# Designing a minibinder for dUTPase

A phenylalanine projects from a strand of the target, deoxyuridine 5'-triphosphate nucleotidohydrolase (dUTPase), at a site it shares with several leucines and arginines. All structures and binding outcomes described here come from computation rather than measurement.

Target sequence: MENISVPITLLNNYTGETPPFYATEESAGIDLIAAINTDIILKPFERCLVSNGFKMALPKGFEAQIRPRSGLALNYGITVLNSPGTVDSDYRGEIKTLLINLGQEEFTISPGMRISQMVISSVVKTQLNIVTNLQTTTRGEGGFGSTGVK

Starting binder: GRSPVGEMILSWFEVAEKLSLEERAEIARAIMGLLKYSPEVFSALTEEDREEIQEKYDEVMEEYYNR

Predicted complex (target, then binder):
């Protein structure tokens, strides 16, 4: 199994004892930490954008997804709010995690706490070719502009 | 048959009823994302739990898109 090389830079706010890494060699995701200097108190249904303290250069054909940690979700109702935890291969900004508290009690995010998980996977790149006519099918236009409303 | 995890997640839908429809839809999407992207959460649910959660999601989204 060949690993891809993904350059990262740790920023000055990165307070973790170790760089981001897989929890185990077989792990699908890399634990991300809260790169903050002081506690953040997240009230029920509050959201916050938390710095992870690094940047990365994904190679073309790859994306990263920022995913929730199951333990935070199961024990405290803390999850990642947006599906667009997606990091495109041309993004060079700081990696951040958007958390929401779905639980009924305040949750404290501490410096260096593991708050999310990053998974890197390959993606298919496509080129859309604009045409004037599409080849028809039995299903045709049934998914769009359904009949009965004109 | 609800599991303890199923009861907890369904309670998130219930408590969110106090919020705006847009916020409820946003939270409903976040819950489905949690199930999709956390195998441990997904596997802690029974099939009946998953069906109930899907039904709650569908109800919120139907209301959201028909507003």
């Amino acid at each position: 199994m060949e690993n891809i090389s993904v350059p990262i830079t740790l920023l000055n706010n990165y307070t973790g004892e170790t760089p981001p890494f897989y929890a185990t060699e077989e792990s699908a995701g890399i634990d991300l930490i809260a790169a903050i200097n002081t506690d953040i108190i997240l009230k029920p249904f509050e959201r916050c954008l938390v710095s992870n303290g690094f940047k990365m250069a994904l190679p073309k054909g790859f994306e990263a997804q920022i995913r929730p940690r199951s333990g935070l979700a199961l024990n405290y109702g803390i999850t990642v709010l947006n599906s667009p935890g997606t990091v495109d291969s041309d993004y060079r900004g700081e990696i951040k995690t958007l958390l929401i508290n779905l639980g009924q009690e305040e949750f404290t995010i501490s410096p260096g706490m593991r708050i999310s998980q990053m998974v890197i996977s390959s993606v298919v790149k496509t080129q859309l070719n604009i045409v004037t006519n599409l080849q028809t099918t039995t299903r045709g236009e049934g998914g769009f502009g359904s009949t009965g409303v004109k | 048959g609800r599991s303890p995890v199923g009861e907890m997640i369904l309670s998130w839908f219930e408590v969110a009823e106090k919020l705006s429809l847009e916020e409820r839809a946003e939270i409903a999407r976040a819950i489905m994302g949690l199930l999709k992207y956390s195998p441990e959460v997904f596997s802690a649910l029974t099939e009946e739990d998953r069906e109930e959660i899907q039904e709650k999601y569908d109800e919120v989204m139907e209301e959201y898109y028909n507003r």

At the outset, the binder's first two helices cover target Phe45 and Leu102, while its third meets target Ser70 and Leu74. Every substitution is made in the best binder so far, called the template.

## 1. Position 21

Q: What does p.Leu21Pro do?

A: It is predicted to be harmless. Neither leucine nor proline makes steady contact with the target from this spot in helix 2, which may explain the tolerance. The template keeps leucine.

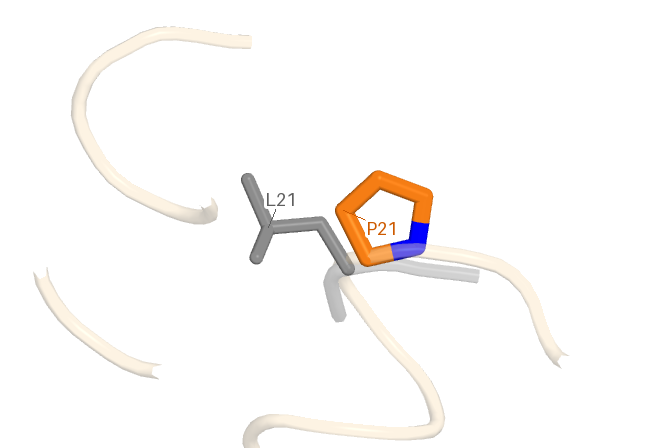
Close-up of p.Leu21Pro, with the old side chain gray and the new orange; target residues, otherwise blue, are too distant to appear. Here and below, any dashes link polar atoms that lie close in one sampled model; the description keeps to bonds found in a majority of the models.

## 2. Positions 8, 19 and 26

Q: How do p.Met8Phe, p.Leu19Met and p.Glu26Met fare together?

A: The design is predicted to bind more weakly and is set aside. Binder Phe8 keeps target Leu74 and adds Tyr76, Gly77 and Gly103, while binder Met19 still meets target Phe45. However, position 26 loses its salt bridge to target Arg47, which pairs with binder Glu23 instead, and binder Ile27 loses target Phe45. These rearrangements may outweigh the added packing.

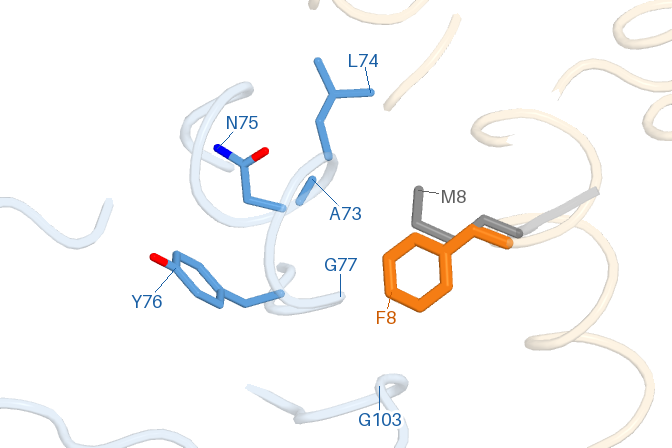
The p.Met8Phe substitution beside target Leu74, Tyr76, Gly77 and Gly103.

## 3. Position 27

Q: What follows from p.Ile27Val?

A: Tighter binding is predicted, and this becomes the template. Valine, in helix 2, lies against target Phe45 and Leu102 just as isoleucine does. The unchanged partners do not explain the gain, though a smaller hydrophobic group may fit more comfortably.

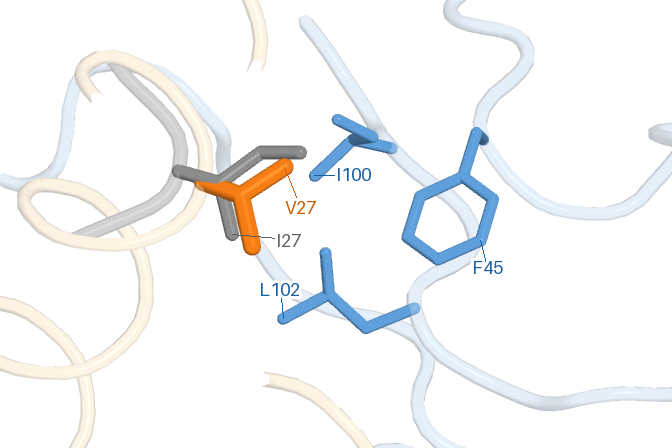
The p.Ile27Val substitution with target Phe45, Ile100 and Leu102.

## 4. Positions 12, 27 and 38

Q: What happens with p.Trp12Val, p.Val27Phe and p.Ser38Gln?

A: The design is far less likely to bind, by the model, and cannot be placed reliably. In the template, which stands, Trp12 covers target Gly77 and Leu102, Val27 meets target Phe45 and Leu102, and Ser38 grazes target Ser70. Removing one large ring and inserting another could leave both a hollow and a clash.

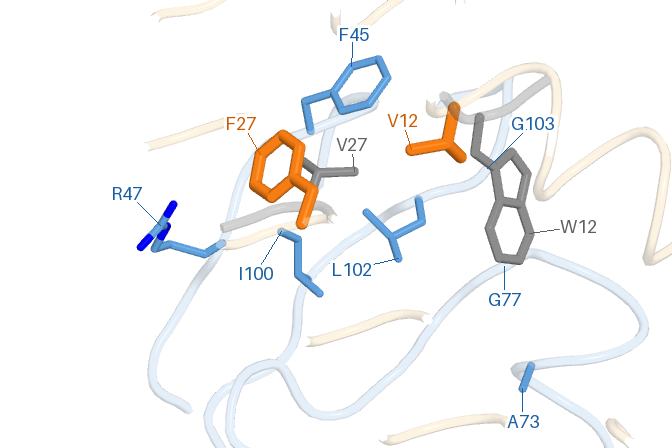
Substitutions p.Trp12Val and p.Val27Phe among target Phe45, Gly77 and Leu102.

## 5. Positions 30 and 40

Q: How about p.Ala30Gln with p.Glu40Tyr?

A: The pair is expected to hurt badly and is dropped. Template Ala30 rests on target Leu81, and template Glu40 on target Ser70. Either bulkier replacement might crowd the interface, but no dependable complex emerges to show this.

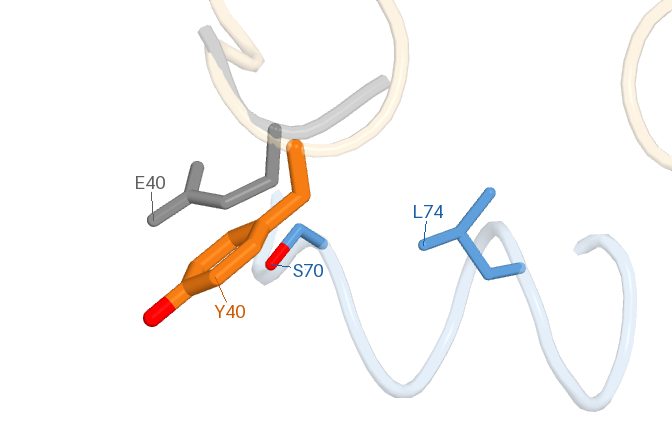
The p.Glu40Tyr substitution, overlaid on the template's pose, near target Ser70 and Leu74.

## 6. Position 34

Q: What is the effect of p.Leu34Glu?

A: It gives a much poorer predicted binder, of uncertain placement. The template's leucine, in helix 2, nestles against target Pro68 and Ala73. Burying a carboxylate on that nonpolar patch probably strips its water without compensation. Leucine stays.

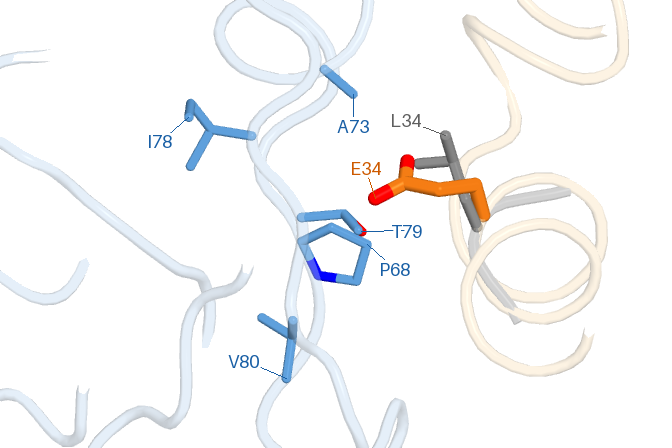
The p.Leu34Glu substitution, overlaid on the template's pose, near target Pro68, Ala73 and Thr79.

## 7. Positions 38 and 44

Q: What do p.Ser38Ala and p.Ala44Leu bring?

A: They are predicted to be helpful, and both enter the template. In helix 3, binder Leu44 reaches target Leu74, where alanine has no lasting contact. Loop residue Ala38 brushes target Ser70, as serine does, and also Pro68. The new hydrophobic pairing of leucines is a plausible cause, though neither substitution is tested alone.

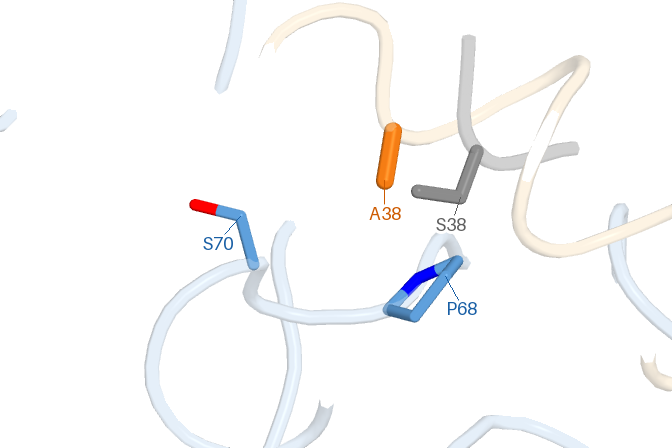
The p.Ser38Ala substitution beside target Pro68 and Ser70.

## 8. Positions 37, 38 and 40

Q: Where do p.Tyr37Glu, p.Ala38Arg and p.Glu40Val lead?

A: Predicted binding is far weaker, with no trustworthy arrangement, so the template holds. Its Tyr37 lies on target Arg67, Ser83 and Pro84, while its Ala38 and Glu40 skim target Ser70. Lost aromatic packing, a bulky arginine or the missing polar group at 40 could each contribute.

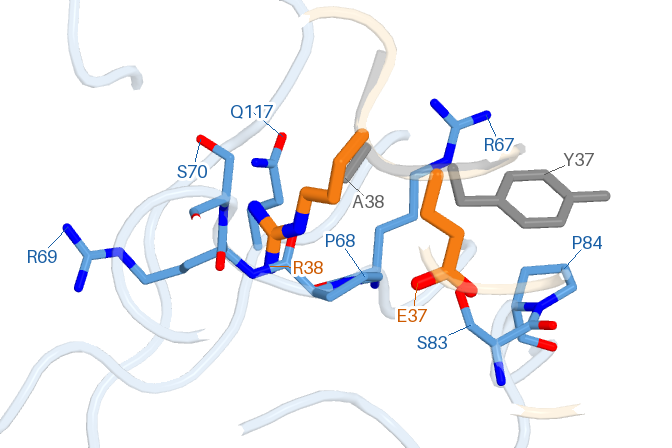
Substitutions p.Tyr37Glu and p.Ala38Arg, overlaid on the template's pose, near target Arg67, Pro68, Ser70 and Ser83.

## 9. Positions 5, 31 and 41

Q: What comes of p.Val5Ser, p.Ile31Ala and p.Val41Glu?

A: By the model, binding becomes much less likely, and the design is discarded without a clear pose. Both template valines contact target Leu74, with Val41 also meeting target Ser70; binder Ile31 lightly touches target Leu102. Polar replacements probably spoil the hydrophobic cover around target Leu74.

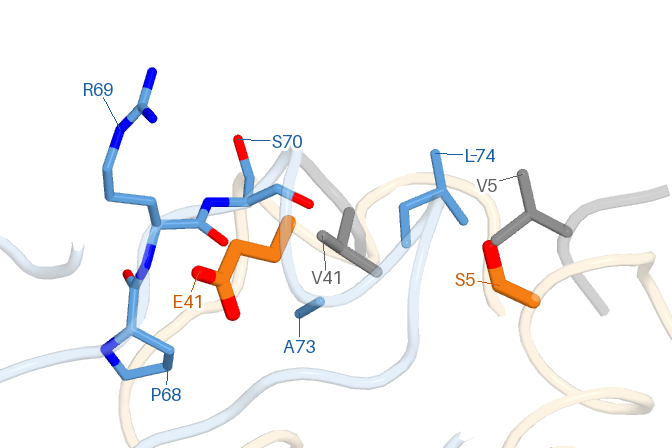
Substitutions p.Val41Glu and p.Val5Ser with target Ser70, Ala73 and Leu74.

## 10. Position 40

Q: What does p.Glu40Tyr do alone?

A: It is predicted to be very harmful, leaving no reliable complex, so glutamate stays. Binder Glu40 now only grazes target Ser70, which hardly explains so large an effect. This substitution could account for design 5, leaving the effect of p.Ala30Gln unknown.

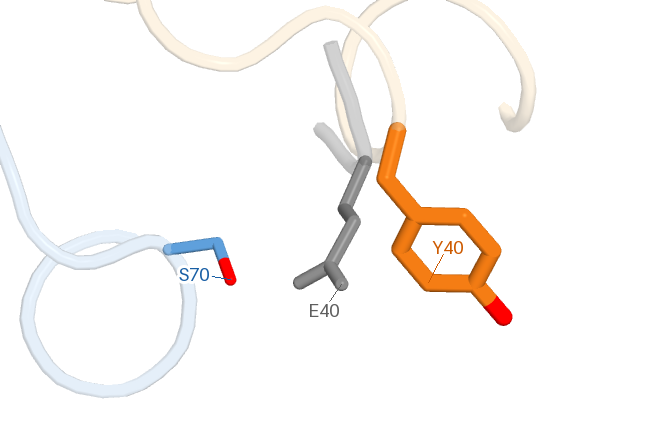
The p.Glu40Tyr substitution, overlaid on the template's pose, beside target Ser70.

## 11. Position 37

Q: How does p.Tyr37Asp fare?

A: Predicted binding is about the same, and the template keeps tyrosine. Aspartate preserves contact with target Arg67, Ser83 and Pro84 and adds a hydrogen bond to that serine, perhaps offsetting the lost ring. Ring loss alone therefore seems unlikely to explain design 8.

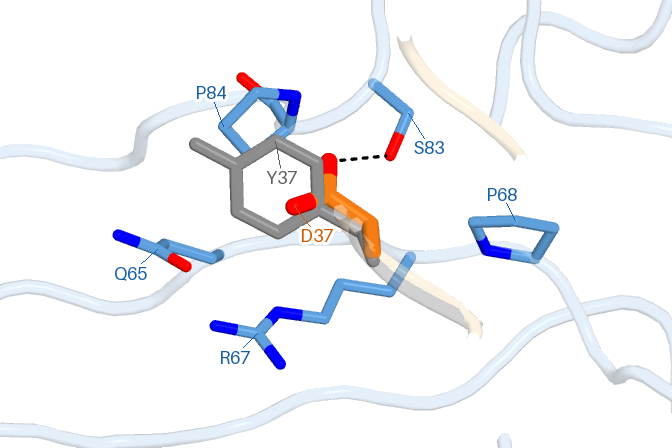
The p.Tyr37Asp substitution with target Arg67, Ser83 and Pro84.

## 12. Positions 34, 58 and 62

Q: What results from p.Leu34Met, p.Asp58Leu and p.Glu62Leu?

A: This is a far poorer predicted binder and is not kept. Binder Met34 retains target Ala73 but trades Pro68 for Thr79, suggesting that branched leucine fits better. The new leucines in helix 4 make no steady target contact, and binder Glu62's faint touch on target Lys150 disappears. Losing those two charges may also matter.

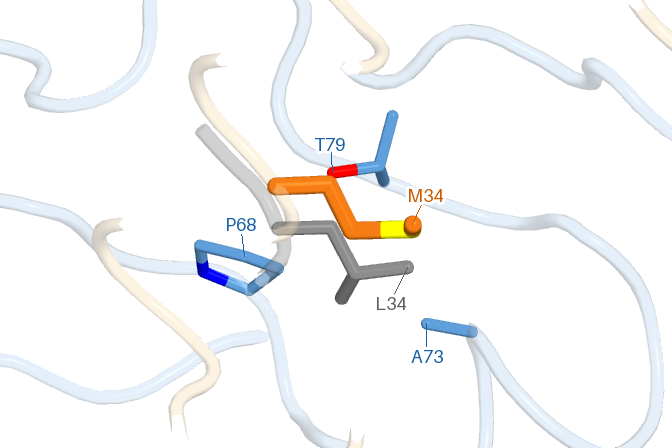
The p.Leu34Met substitution among target Pro68, Ala73 and Thr79.

## 13. Positions 15, 17 and 43

Q: What happens with p.Val15Arg, p.Glu17Lys and p.Ser43Asn?

A: The design is predicted to bind more tightly, and all three carry forward. In helix 1, Arg15 keeps valine's contacts with target Phe45 and Gln104 and adds hydrogen bonds to the target backbone at Leu102 and Gly103. Arginine's long stem can pack while its tip donates hydrogen bonds. It is the likeliest contributor, though not isolated, since positions 17 and 43 engage no target residue steadily before or after.

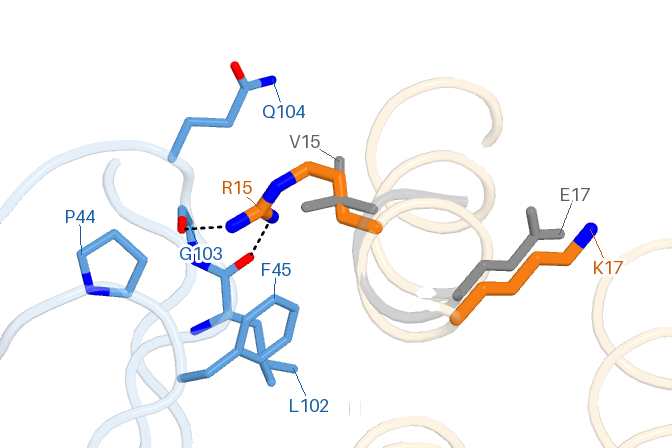
Substitutions p.Val15Arg and p.Glu17Lys with target Phe45, Leu102, Gly103 and Gln104.

## 14. Positions 16 and 27

Q: How about p.Ala16Val with p.Val27Thr?

A: Together they are expected to hurt, and the template is unchanged. Binder position 16 still meets target Phe45, but binder Thr27 loses that ring and keeps only target Leu102. Threonine resembles valine in shape, so its hydroxyl may be what suits this nonpolar patch poorly.

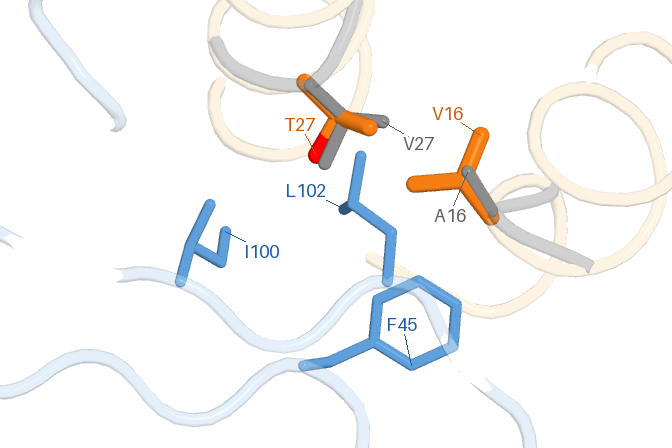
Substitutions p.Val27Thr and p.Ala16Val beside target Phe45, Ile100 and Leu102.

## 15. Positions 19 and 30

Q: What do p.Leu19Phe and p.Ala30Gly do?

A: Weaker binding is predicted, so neither is adopted. Loop position 19 stays against target Phe45, whereas binder Gly30 scarcely reaches target Leu81. Losing alanine's methyl group probably costs packing and may loosen helix 2, although the larger ring at 19 could share responsibility.

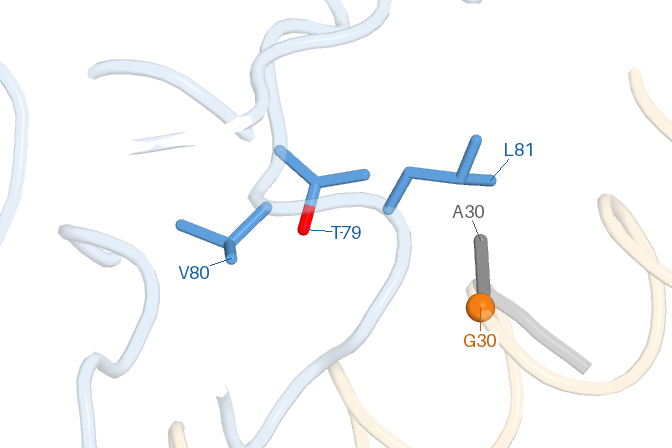
The p.Ala30Gly substitution near target Thr79, Val80 and Leu81.

## 16. Positions 15, 16 and 30

Q: What follows from p.Arg15Gln, p.Ala16Leu and p.Ala30Asp?

A: The model rates binding far less likely and finds no convincing pose; the template remains. Glutamine may miss arginine's hydrogen bonds to the target backbone, leucine may crowd target Phe45, and aspartate would put charge against target Leu81. Their effects cannot be separated.

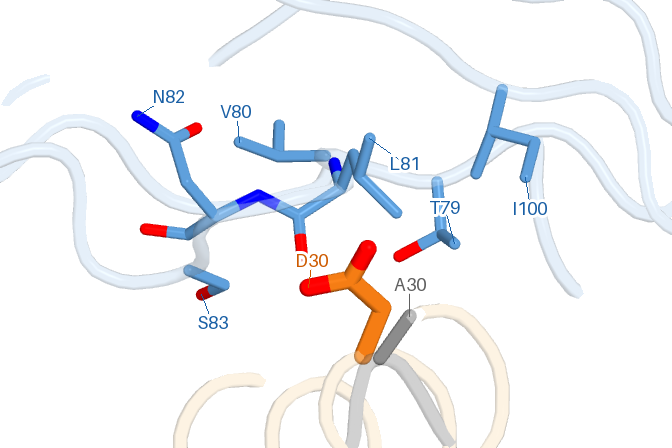
The p.Ala30Asp substitution, overlaid on the template's pose, near target Thr79, Leu81 and Ile100.

## 17. Positions 38, 48 and 65

Q: How do p.Ala38Ser, p.Glu48Gln and p.Tyr65Arg fare?

A: They are predicted to be harmless but are not retained. Binder Ala38, by now resting on target Ser70, gives way to a serine that only brushes it. Positions 48 and 65, in helix 4, lack steady target contacts either way. This tolerance for serine hints that Leu44 drives the gain in design 7.

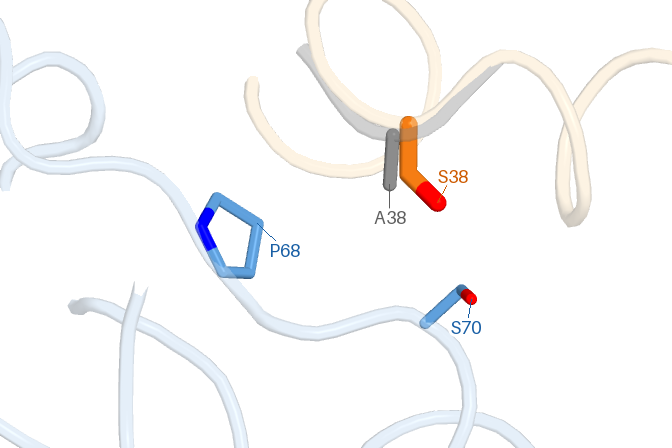
The p.Ala38Ser substitution beside target Pro68 and Ser70.

## What this target wants

Design 13 is the best overall, a far better predicted binder than the start, with a confidently modelled interface. It carries p.Val15Arg, p.Glu17Lys, p.Ile27Val, p.Ser38Ala, p.Ser43Asn and p.Ala44Leu.

Final binder: GRSPVGEMILSWFERAKKLSLEERAEVARAIMGLLKYAPEVFNLLTEEDREEIQEKYDEVMEEYYNR

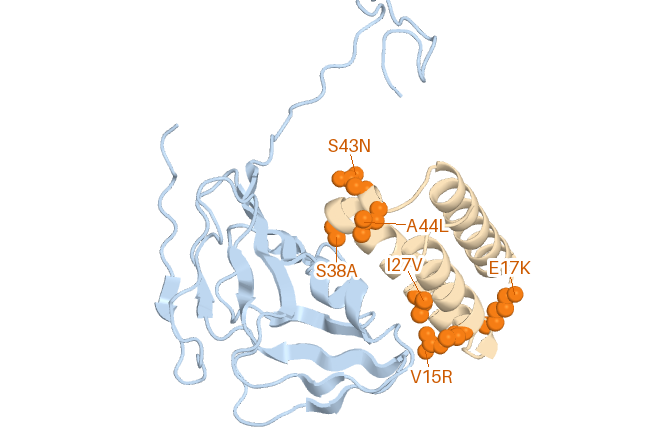
The final complex, with the target pale blue, the binder pale orange and side chains that differ from the start as orange spheres.

The predictions favor hydrophobic cover on two patches. Binder Trp12, Ala16, Leu19 and Val27 cover the region of target Phe45 and Leu102, with binder Arg15 adding packing and joining Trp12 in hydrogen bonding to the target backbone. Binder Val5, Met8, Val41 and Leu44 surround target Leu74.

Elsewhere, the favored binder sets a small Ala30 on target Leu81, a branched Leu34 on target Pro68 and Ala73, and an acidic Glu26 opposite target Arg47. Position 37 accepts tyrosine or aspartate, and 38 alanine or serine.

The clearest things to avoid are glutamate at 34 and tyrosine at 40. Combined substitutions also argue, less directly, against polar groups at 5, 27 or 41, shrinking Trp12, a ring at 27, methionine at 34, and replacing Glu26 or Ala30.